Interviewer: A phenylalanine sits on a strand in the middle of this site. The target is a DUF4123 domain-containing protein from Rhodobacterales: MPRYALIDAARDPRLYALIQTEPDAACLFGGVIDPVLAPAAPYILPIRPQTRFKQAFQAHGWLALWGISCFADAPLMEVRRQLRKSLQAILPDGRVGLFRFYDPRVFVPMMQAASDADIAPWFGPITDYWSPHPETGATLRFLRSGDGTLRTQEMSAPRTARMVQAKPGSRTG

The starting minibinder has 67 residues: MKELVRFSLAIPVLFVDEDENGKKRPRREDVEFSMTVRVDVDDEEELEEAEKALKRAAFRAVNKNRR

Folding the sequences together gives this model.
Amino acid sequence: MPRYALIDAARDPRLYALIQTEPDAACLFGGVIDPVLAPAAPYILPIRPQTRFKQAFQAHGWLALWGISCFADAPLMEVRRQLRKSLQAILPDGRVGLFRFYDPRVFVPMMQAASDADIAPWFGPITDYWSPHPETGATLRFLRSGDGTLRTQEMSAPRTARMVQAKPGSRTG
Amino acid sequence: MKELVRFSLAIPVLFVDEDENGKKRPRREDVEFSMTVRVDVDDEEELEEAEKALKRAAFRAVNKNRR
Repeated sequence: MPRYALIDAARDPRLYALIQTEPDAACLFGGVIDPVLAPAAPYILPIRPQTRFKQAFQAHGWLALWGISCFADAPLMEVRRQLRKSLQAILPDGRVGLFRFYDPRVFVPMMQAASDADIAPWFGPITDYWSPHPETGATLRFLRSGDGTLRTQEMSAPRTARMVQAKPGSRTG
Repeated sequence: MKELVRFSLAIPVLFVDEDENGKKRPRREDVEFSMTVRVDVDDEEELEEAEKALKRAAFRAVNKNRR
């Protein structure tokens, strides 16, 4: 099953150039991309073995919160179409912008708080979303069960060498 | 014992500003949502559910078009 990365080009000053080395990378913005906006945009790209992107993402970018990944038995442009459904933000004060849901610092709490009905439209051809936990570095998998229930799985233990003596999570409040 | 507890959440949004000449500029902002809710601070389950409900409401308010 193909794996895709959804990457915030603005997360690292060299990340936009790295994304540009990927021939299939596609910007999530619609229409012709204004060059001023391109380095600030989210990009969807297939994760291929032995690429500079995969090496950097695996070695550094995952824990540096460059973005999230997903699995889909669908071509990139169908995955892009699905992800674009989630981009618009309309704030209570009337401001309109782009919801940066691909930032793990918001993606994880959003998925953990969502009802099954809220999150169902996020999947379409996407079978599961994967994200680093923004505080622990654990790899989390979000999927829907056959009955439509949203499930969260921890796919790897937190990296103990980096988080020696990790404490239980704390809450804002 | 019920107390007023403030829950907060920062939602990252990308805005596109446009100057008087039509030139676009990206601007990233963490938009803060906060709500004060009366909850029993000694009931950990009530605190967790209140925080979860407020997060859900904030995310619904921001992304109404995902359906």

How do they meet?

Designer: The binder's first strand pairs with that target strand, and its helix lies across the phenylalanine, Phe99. Every structure and binding outcome here is predicted, not measured.

Interviewer: The first design combines Phe7Tyr, Val62Ile and Asn63Leu. Phe7 makes no steady contact, Val62 touches the target's Ala89, Ile90, Leu91 and Phe99, and Asn63 touches Phe99. I claim it binds better. Agree?

Designer: Agree, in the prediction, so all three stay. Ile62 keeps a backbone hydrogen bond to the target's Ile90, and Leu63 meets Ser86 and Phe99. Extra hydrocarbon plausibly suits this greasy patch, though no mutation is isolated.

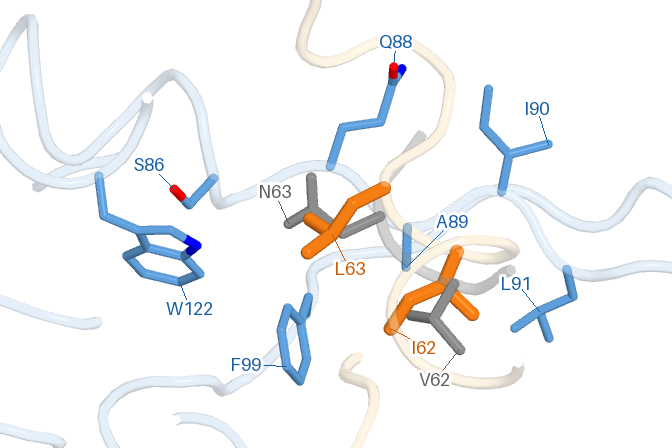
Val62Ile and Asn63Leu near the target's Ile90 and Phe99, with old side chains gray, new ones orange and target residues blue. These views use one predicted model apiece and draw its polar contacts as dashes; the text goes by what most predictions agree on, which may be fewer bonds.

Interviewer: On the second strand, Arg28 forms a salt bridge with the target's Asp8, bonds to Ala40's backbone and lies against Arg100. Verdict on Arg28Phe?

Designer: Predicted beneficial, and carried forward. The ring rests on the target's Ala10, Ala40 and Arg100. Removing repulsion between two arginines and adding packing probably outweighs the lost bonds.

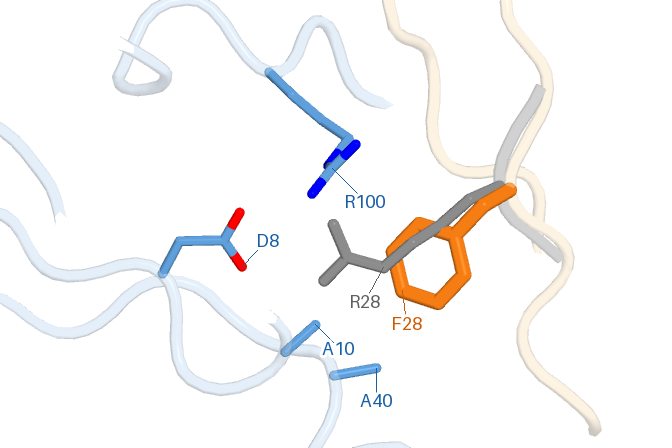
Arg28Phe among the target's Asp8, Ala10, Ala40 and Arg100.

Interviewer: Nearby, Arg25 grazes the target's Val36 and Leu37. Does Arg25Gln raise, lower or preserve binding?

Designer: It preserves predicted binding, and Arg25 stays. Glutamine is equally peripheral, so the charge seems unimportant.

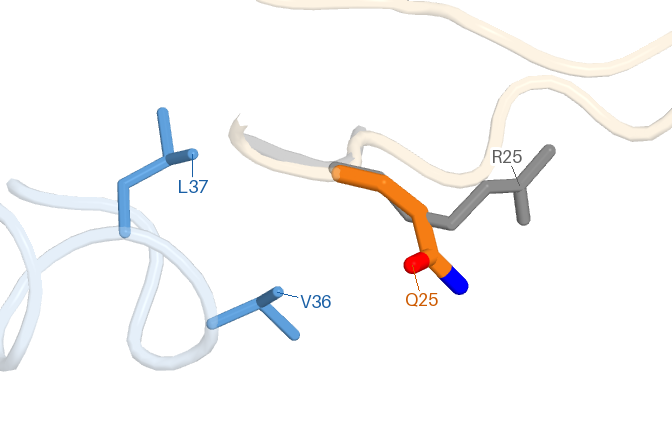
Arg25Gln beside the target's Val36 and Leu37.

Interviewer: First-strand Leu14 nestles against the target's Phe29, Leu98 and Arg100. Does Leu14Tyr help, hurt or neither?

Designer: It hurts predicted binding badly. Tyrosine adds contact with the target's Ala40, but the binder's Pro12 loses its backbone bond to Arg100. The larger ring probably disturbs the strand pairing.

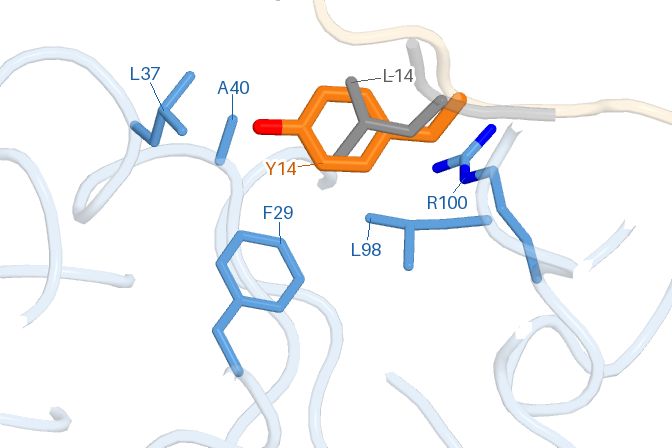
Leu14Tyr with the target's Phe29, Leu98 and Arg100.

Interviewer: Take Val13Ile, Val16Ile and Arg66Tyr. Val13 touches the target's Ala89 and Gly97, Val16 touches Leu37, and Arg66, in the tail, touches Lys85, Pro121 and Trp122. Weaker or stronger?

Designer: Stronger, the prediction says, making this the best design so far. Ile13 covers the target's Gly97 through Phe99, and Ile16 still meets Leu37. Tyr66 settles among Met110, Ala114, Asp118 and Ile119, hydrogen bonding to the backbones of the first two. That may anchor the tail, but the isoleucines could contribute too.

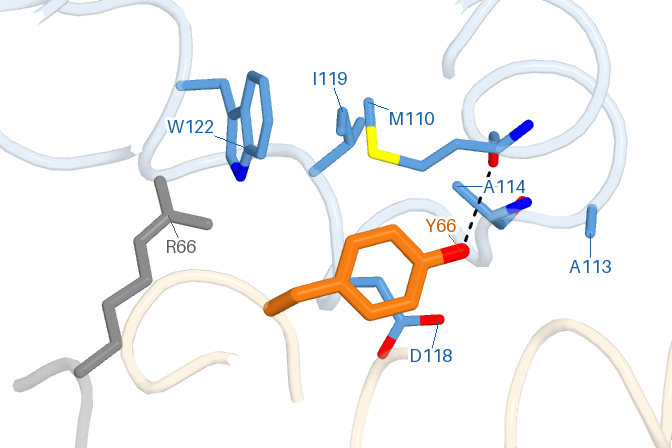
Arg66Tyr near the target's Met110, Ala114 and Ile119, with the old binder laid onto the new pose.

Interviewer: Now Leu14Gln, Glu29Asp and Tyr66Arg. Leu14 and Tyr66 sit as described, and Glu29 pairs with the target's Arg95. Suppose I call this an improvement?

Designer: I disagree; it is predicted to bind far worse. Gln14 hydrogen bonds to the target's Arg100 but leaves Phe29, the shorter Asp29 loses the salt bridge, and Arg66 returns toward Trp122. Any of these could matter.

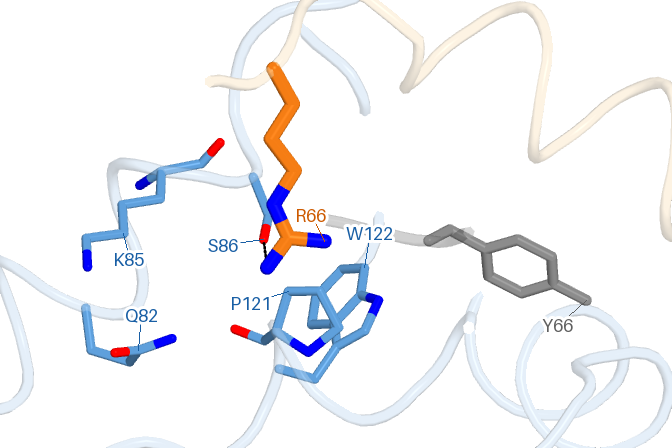
Tyr66Arg near the target's Lys85 and Trp122, with the old binder laid onto the new pose.

Interviewer: In the helix, Phe59 covers the target's Phe99, Val106 and Met110, and Arg60 pairs with Asp118. The tail's Asn65 hydrogen bonds to Ser86 and Trp122. Your verdict on Phe59Ile, Arg60Tyr and Asn65Phe?

Designer: Strongly detrimental, as modelled. Ile59 loses the target's Val106, Tyr60 trades its salt bridge for packing, and Phe65 moves to Ile90. The new nonpolar contacts apparently cannot replace what goes.

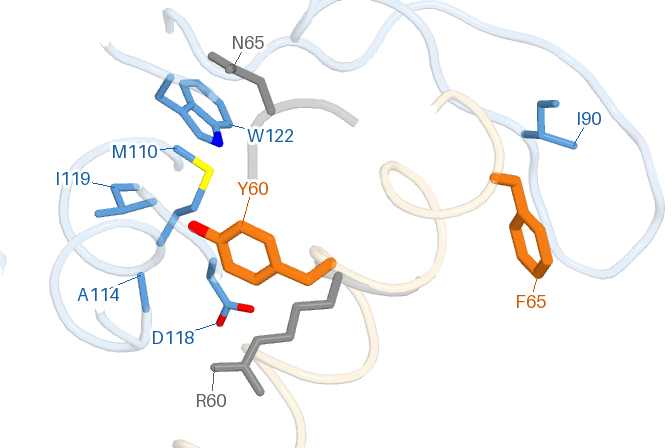
Asn65Phe and Arg60Tyr near the target's Ile90 and Asp118, with the old binder laid onto the new pose.

Interviewer: Ala61, in the helix, only brushes the target's Ile90. What does Ala61Thr do to binding?

Designer: It lowers predicted binding sharply. Threonine reaches the target's Pro92, while the binder's Ile62, Leu63 and Asn65 each lose a contact and some others form. A branched side chain, poorly suited to helices, may distort this end.

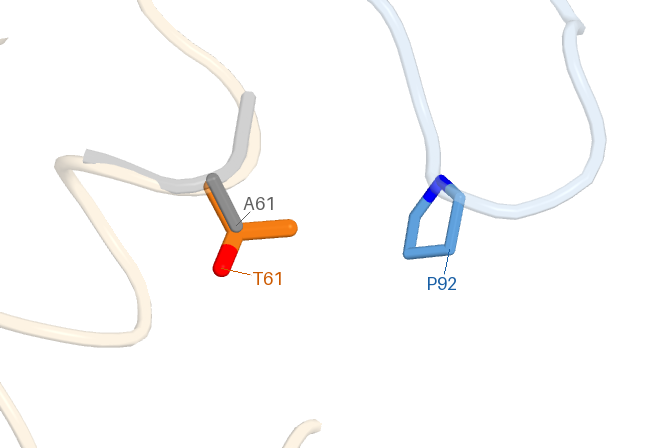
Ala61Thr beside the target's Pro92.

Interviewer: Rate Ile16Val, Glu29Tyr and Phe33Leu. These strand residues currently meet the target's Leu37, Arg95 and Pro92, respectively.

Designer: Together they hurt predicted binding. Val16 keeps its partner, but Tyr29 and Leu33 make no steady contact. The lost salt bridge and ring packing are plausible causes.

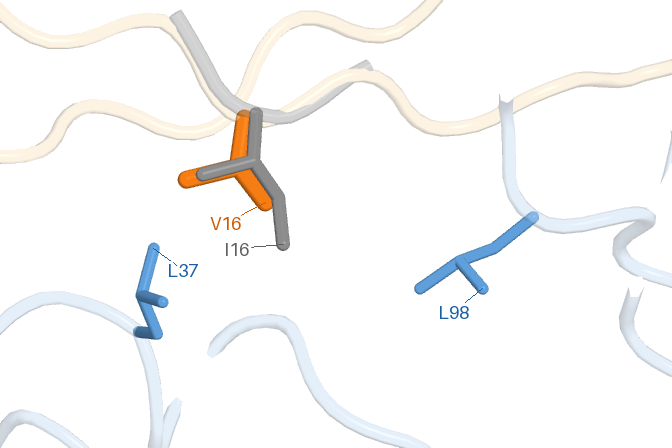
Ile16Val with the target's Leu37 and Leu98.

Interviewer: Arg56, in the helix, bonds to the backbone of the target's Ala113, Ile62 to that of Ile90, and Asn65 holds Ser86 and Trp122. Would Arg56Phe, Ile62Met and Asn65Leu bind weaker or stronger?

Designer: Much weaker, by prediction, and the pose shifts. Phe56 meets the target's Ser115, Met62 meets Phe99, and Leu65 meets Ile90. All those hydrogen bonds disappear, which may loosen the helix and tail.

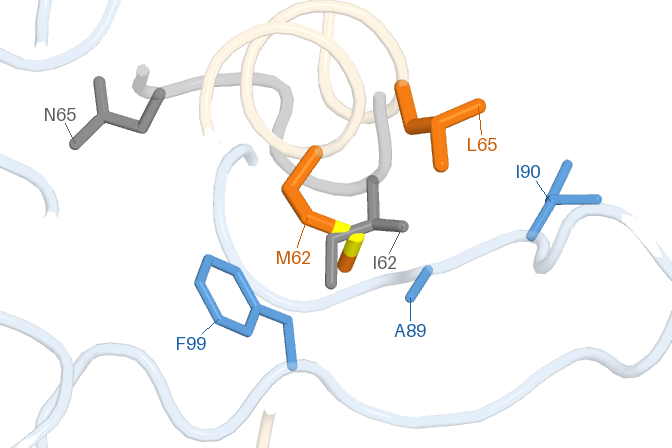
Asn65Leu and Ile62Met near the target's Ile90 and Phe99, with the old binder laid onto the new pose.

Interviewer: Lys55 lies on the target's Pro109 and Ala113, with Arg56 and Asn65 bonded as before. Claim: Lys55Glu, Arg56Leu and Asn65Glu beat the best design so far.

Designer: Disagree; predicted binding is far worse. All three replacements merely skim the target, and the binder's Tyr66 loses its bond to Met110. The helix and tail seem less well seated.

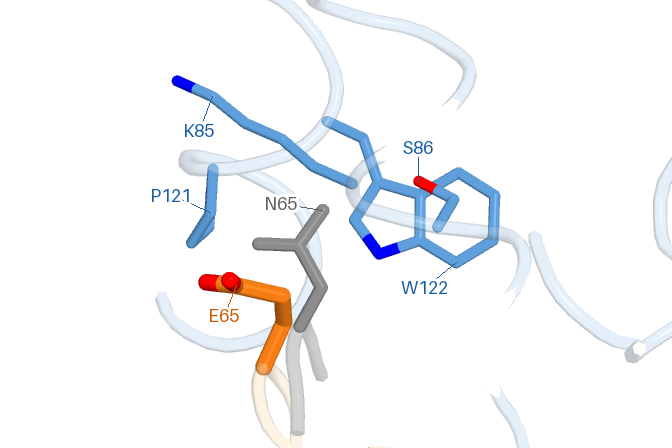
Asn65Glu near the target's Lys85, Ser86 and Trp122.

Interviewer: What about Ile62Tyr, Asn65Phe and Arg67Ile? Ile62 touches the target's Ile90 and Leu91, Asn65 holds Ser86 and Trp122, and Arg67 makes a backbone bond to Asp118.

Designer: The predicted verdict is heavily detrimental. Tyr62 touches the target's Ala89 and Leu91 without the backbone bond, Phe65 lies on Ile90, and Ile67 comes free. Bulk here probably displaces the tail.

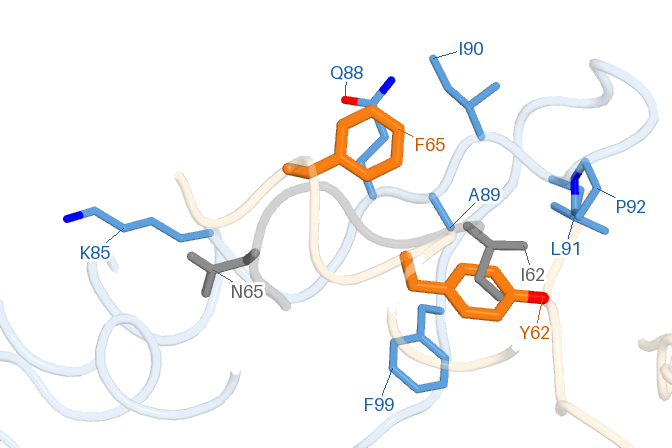
Ile62Tyr and Asn65Phe near the target's Ala89, Ile90 and Leu91.

Interviewer: Glu29Lys, Arg56Ala and Asn65Val replace partners of the target's Arg95, Ala113 and Ser86. Is binding raised, lowered or preserved?

Designer: Lowered, in the model. Lys29 has no steady partner, Ala56 grazes the target's Ala113, and Val65 only leans on Trp122. Losing three polar anchors likely explains it.

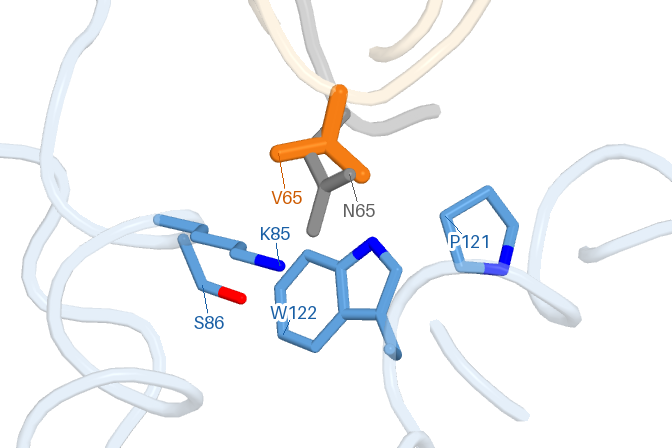
Asn65Val near the target's Ser86 and Trp122.

Interviewer: First-strand Phe15 spans the target's Leu91 and Arg95 through Gly97. Phe33 touches Pro92, and Ile62 holds Ile90. How do Phe15Gln, Phe33Leu and Ile62Leu rate?

Designer: They greatly hurt predicted binding. Gln15 swaps broad packing for a bond to the backbone of the target's Val96. Leu33 keeps Pro92, while Leu62 leaves Ile90 for Phe99. I suspect positions 15 and 62, but cannot separate them.

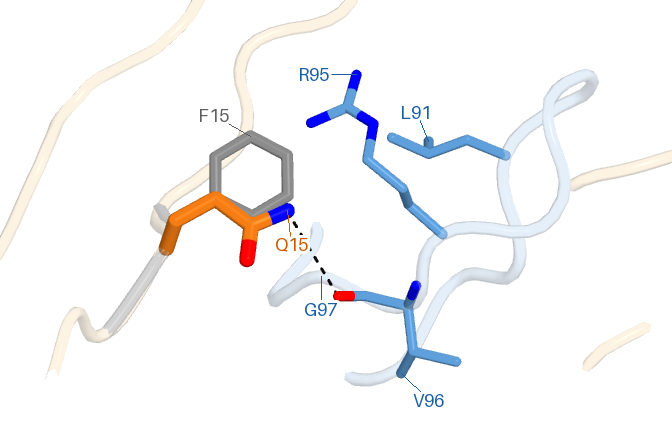
Phe15Gln with the target's Leu91, Arg95, Val96 and Gly97.

Interviewer: Ala53, in the helix, has no steady target contact. Is Ala53Arg weaker or stronger?

Designer: Probably neither; the predictions are roughly equal, and alanine stays. Arginine finds no partner either.

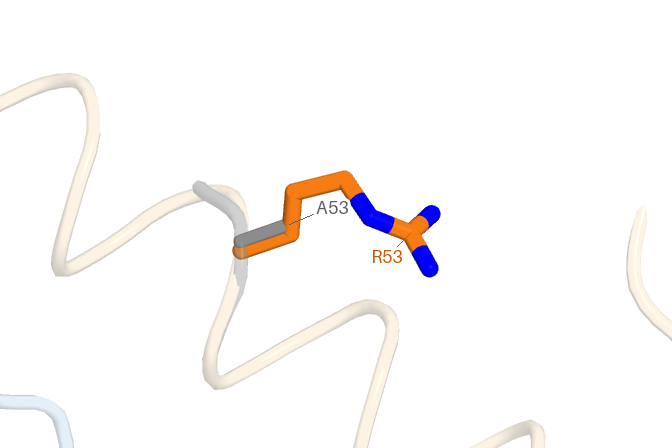
Ala53Arg, with no target residue close enough to draw.

Interviewer: Met1 also lacks a steady contact. I claim Met1Gly binds better.

Designer: Disagree; it is predicted about equal and is not kept. Glycine touches nothing steadily. The binder's Arg67 loses its bond to the target's Asp118, at little apparent cost.

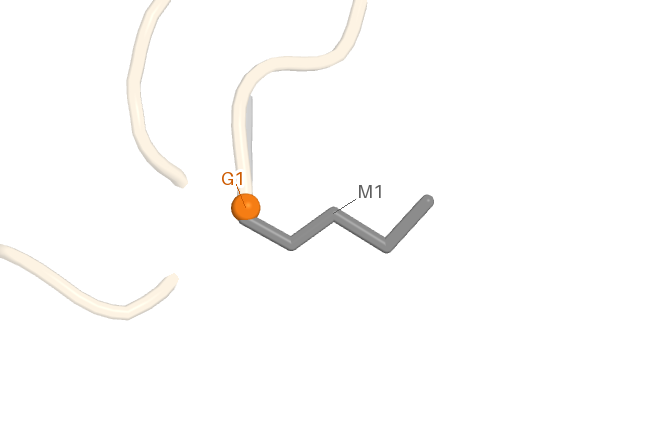
Met1Gly, with no target residue close enough to draw.

Interviewer: Arg25 skims the target's Val36 and Leu37, Arg56 bonds to Ala113, and Asn65 to Ser86 and Trp122. Verdict on Arg25Gln, Arg56His and Asn65Arg?

Designer: Predicted to be very detrimental. Gln25 stays peripheral, and His56 bonds to the target's Asp118 instead. Arg65 bonds to the backbones of Lys85 and Pro121 but brings its positive charge close to Lys85's. Arg25Gln was neutral earlier, pointing toward the other two.

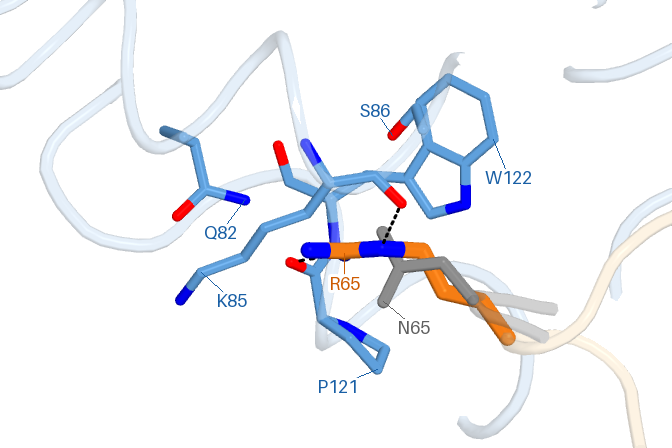
Asn65Arg near the target's Lys85, Pro121 and Trp122.

Interviewer: Which design is best overall?

Designer: The one carrying Phe7Tyr, Val13Ile, Val16Ile, Arg28Phe, Val62Ile, Asn63Leu and Arg66Tyr. It is predicted to bind far better than the start, with a confidently modelled interface: MKELVRYSLAIPILFIDEDENGKKRPRFEDVEFSMTVRVDVDDEEELEEAEKALKRAAFRAILKNYR

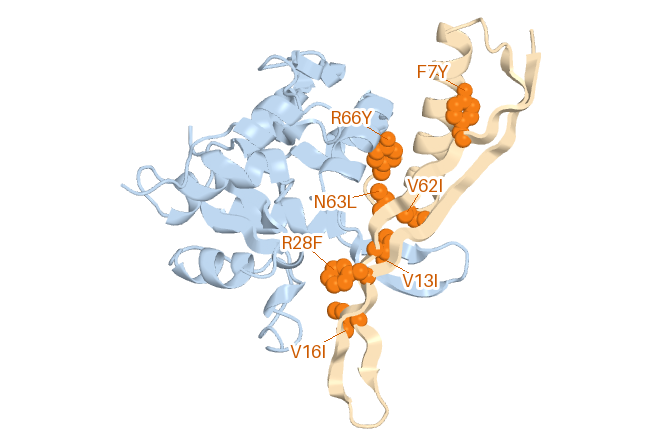
The final complex, with the target pale blue, the binder pale orange and changed side chains as orange spheres.

Interviewer: What does this target want from a binder?

Designer: The predictions favor a strand paired with the target's Leu98 and Arg100, carrying nonpolar side chains: leucine at binder position 14, flanked by Ile13 and Phe15. They favor phenylalanine at 28, beside the target's Arg100, and the binder's Phe59, Ile62 and Leu63 over the patch around Phe99.

Around that core, they favor the binder's Glu29 opposite Arg95, and hydrogen bonds from Arg56, Asn65 and Tyr66, though that evidence comes from combined mutations. They argue against tyrosine at 14, threonine at 61, and trading those polar anchors for hydrophobic bulk.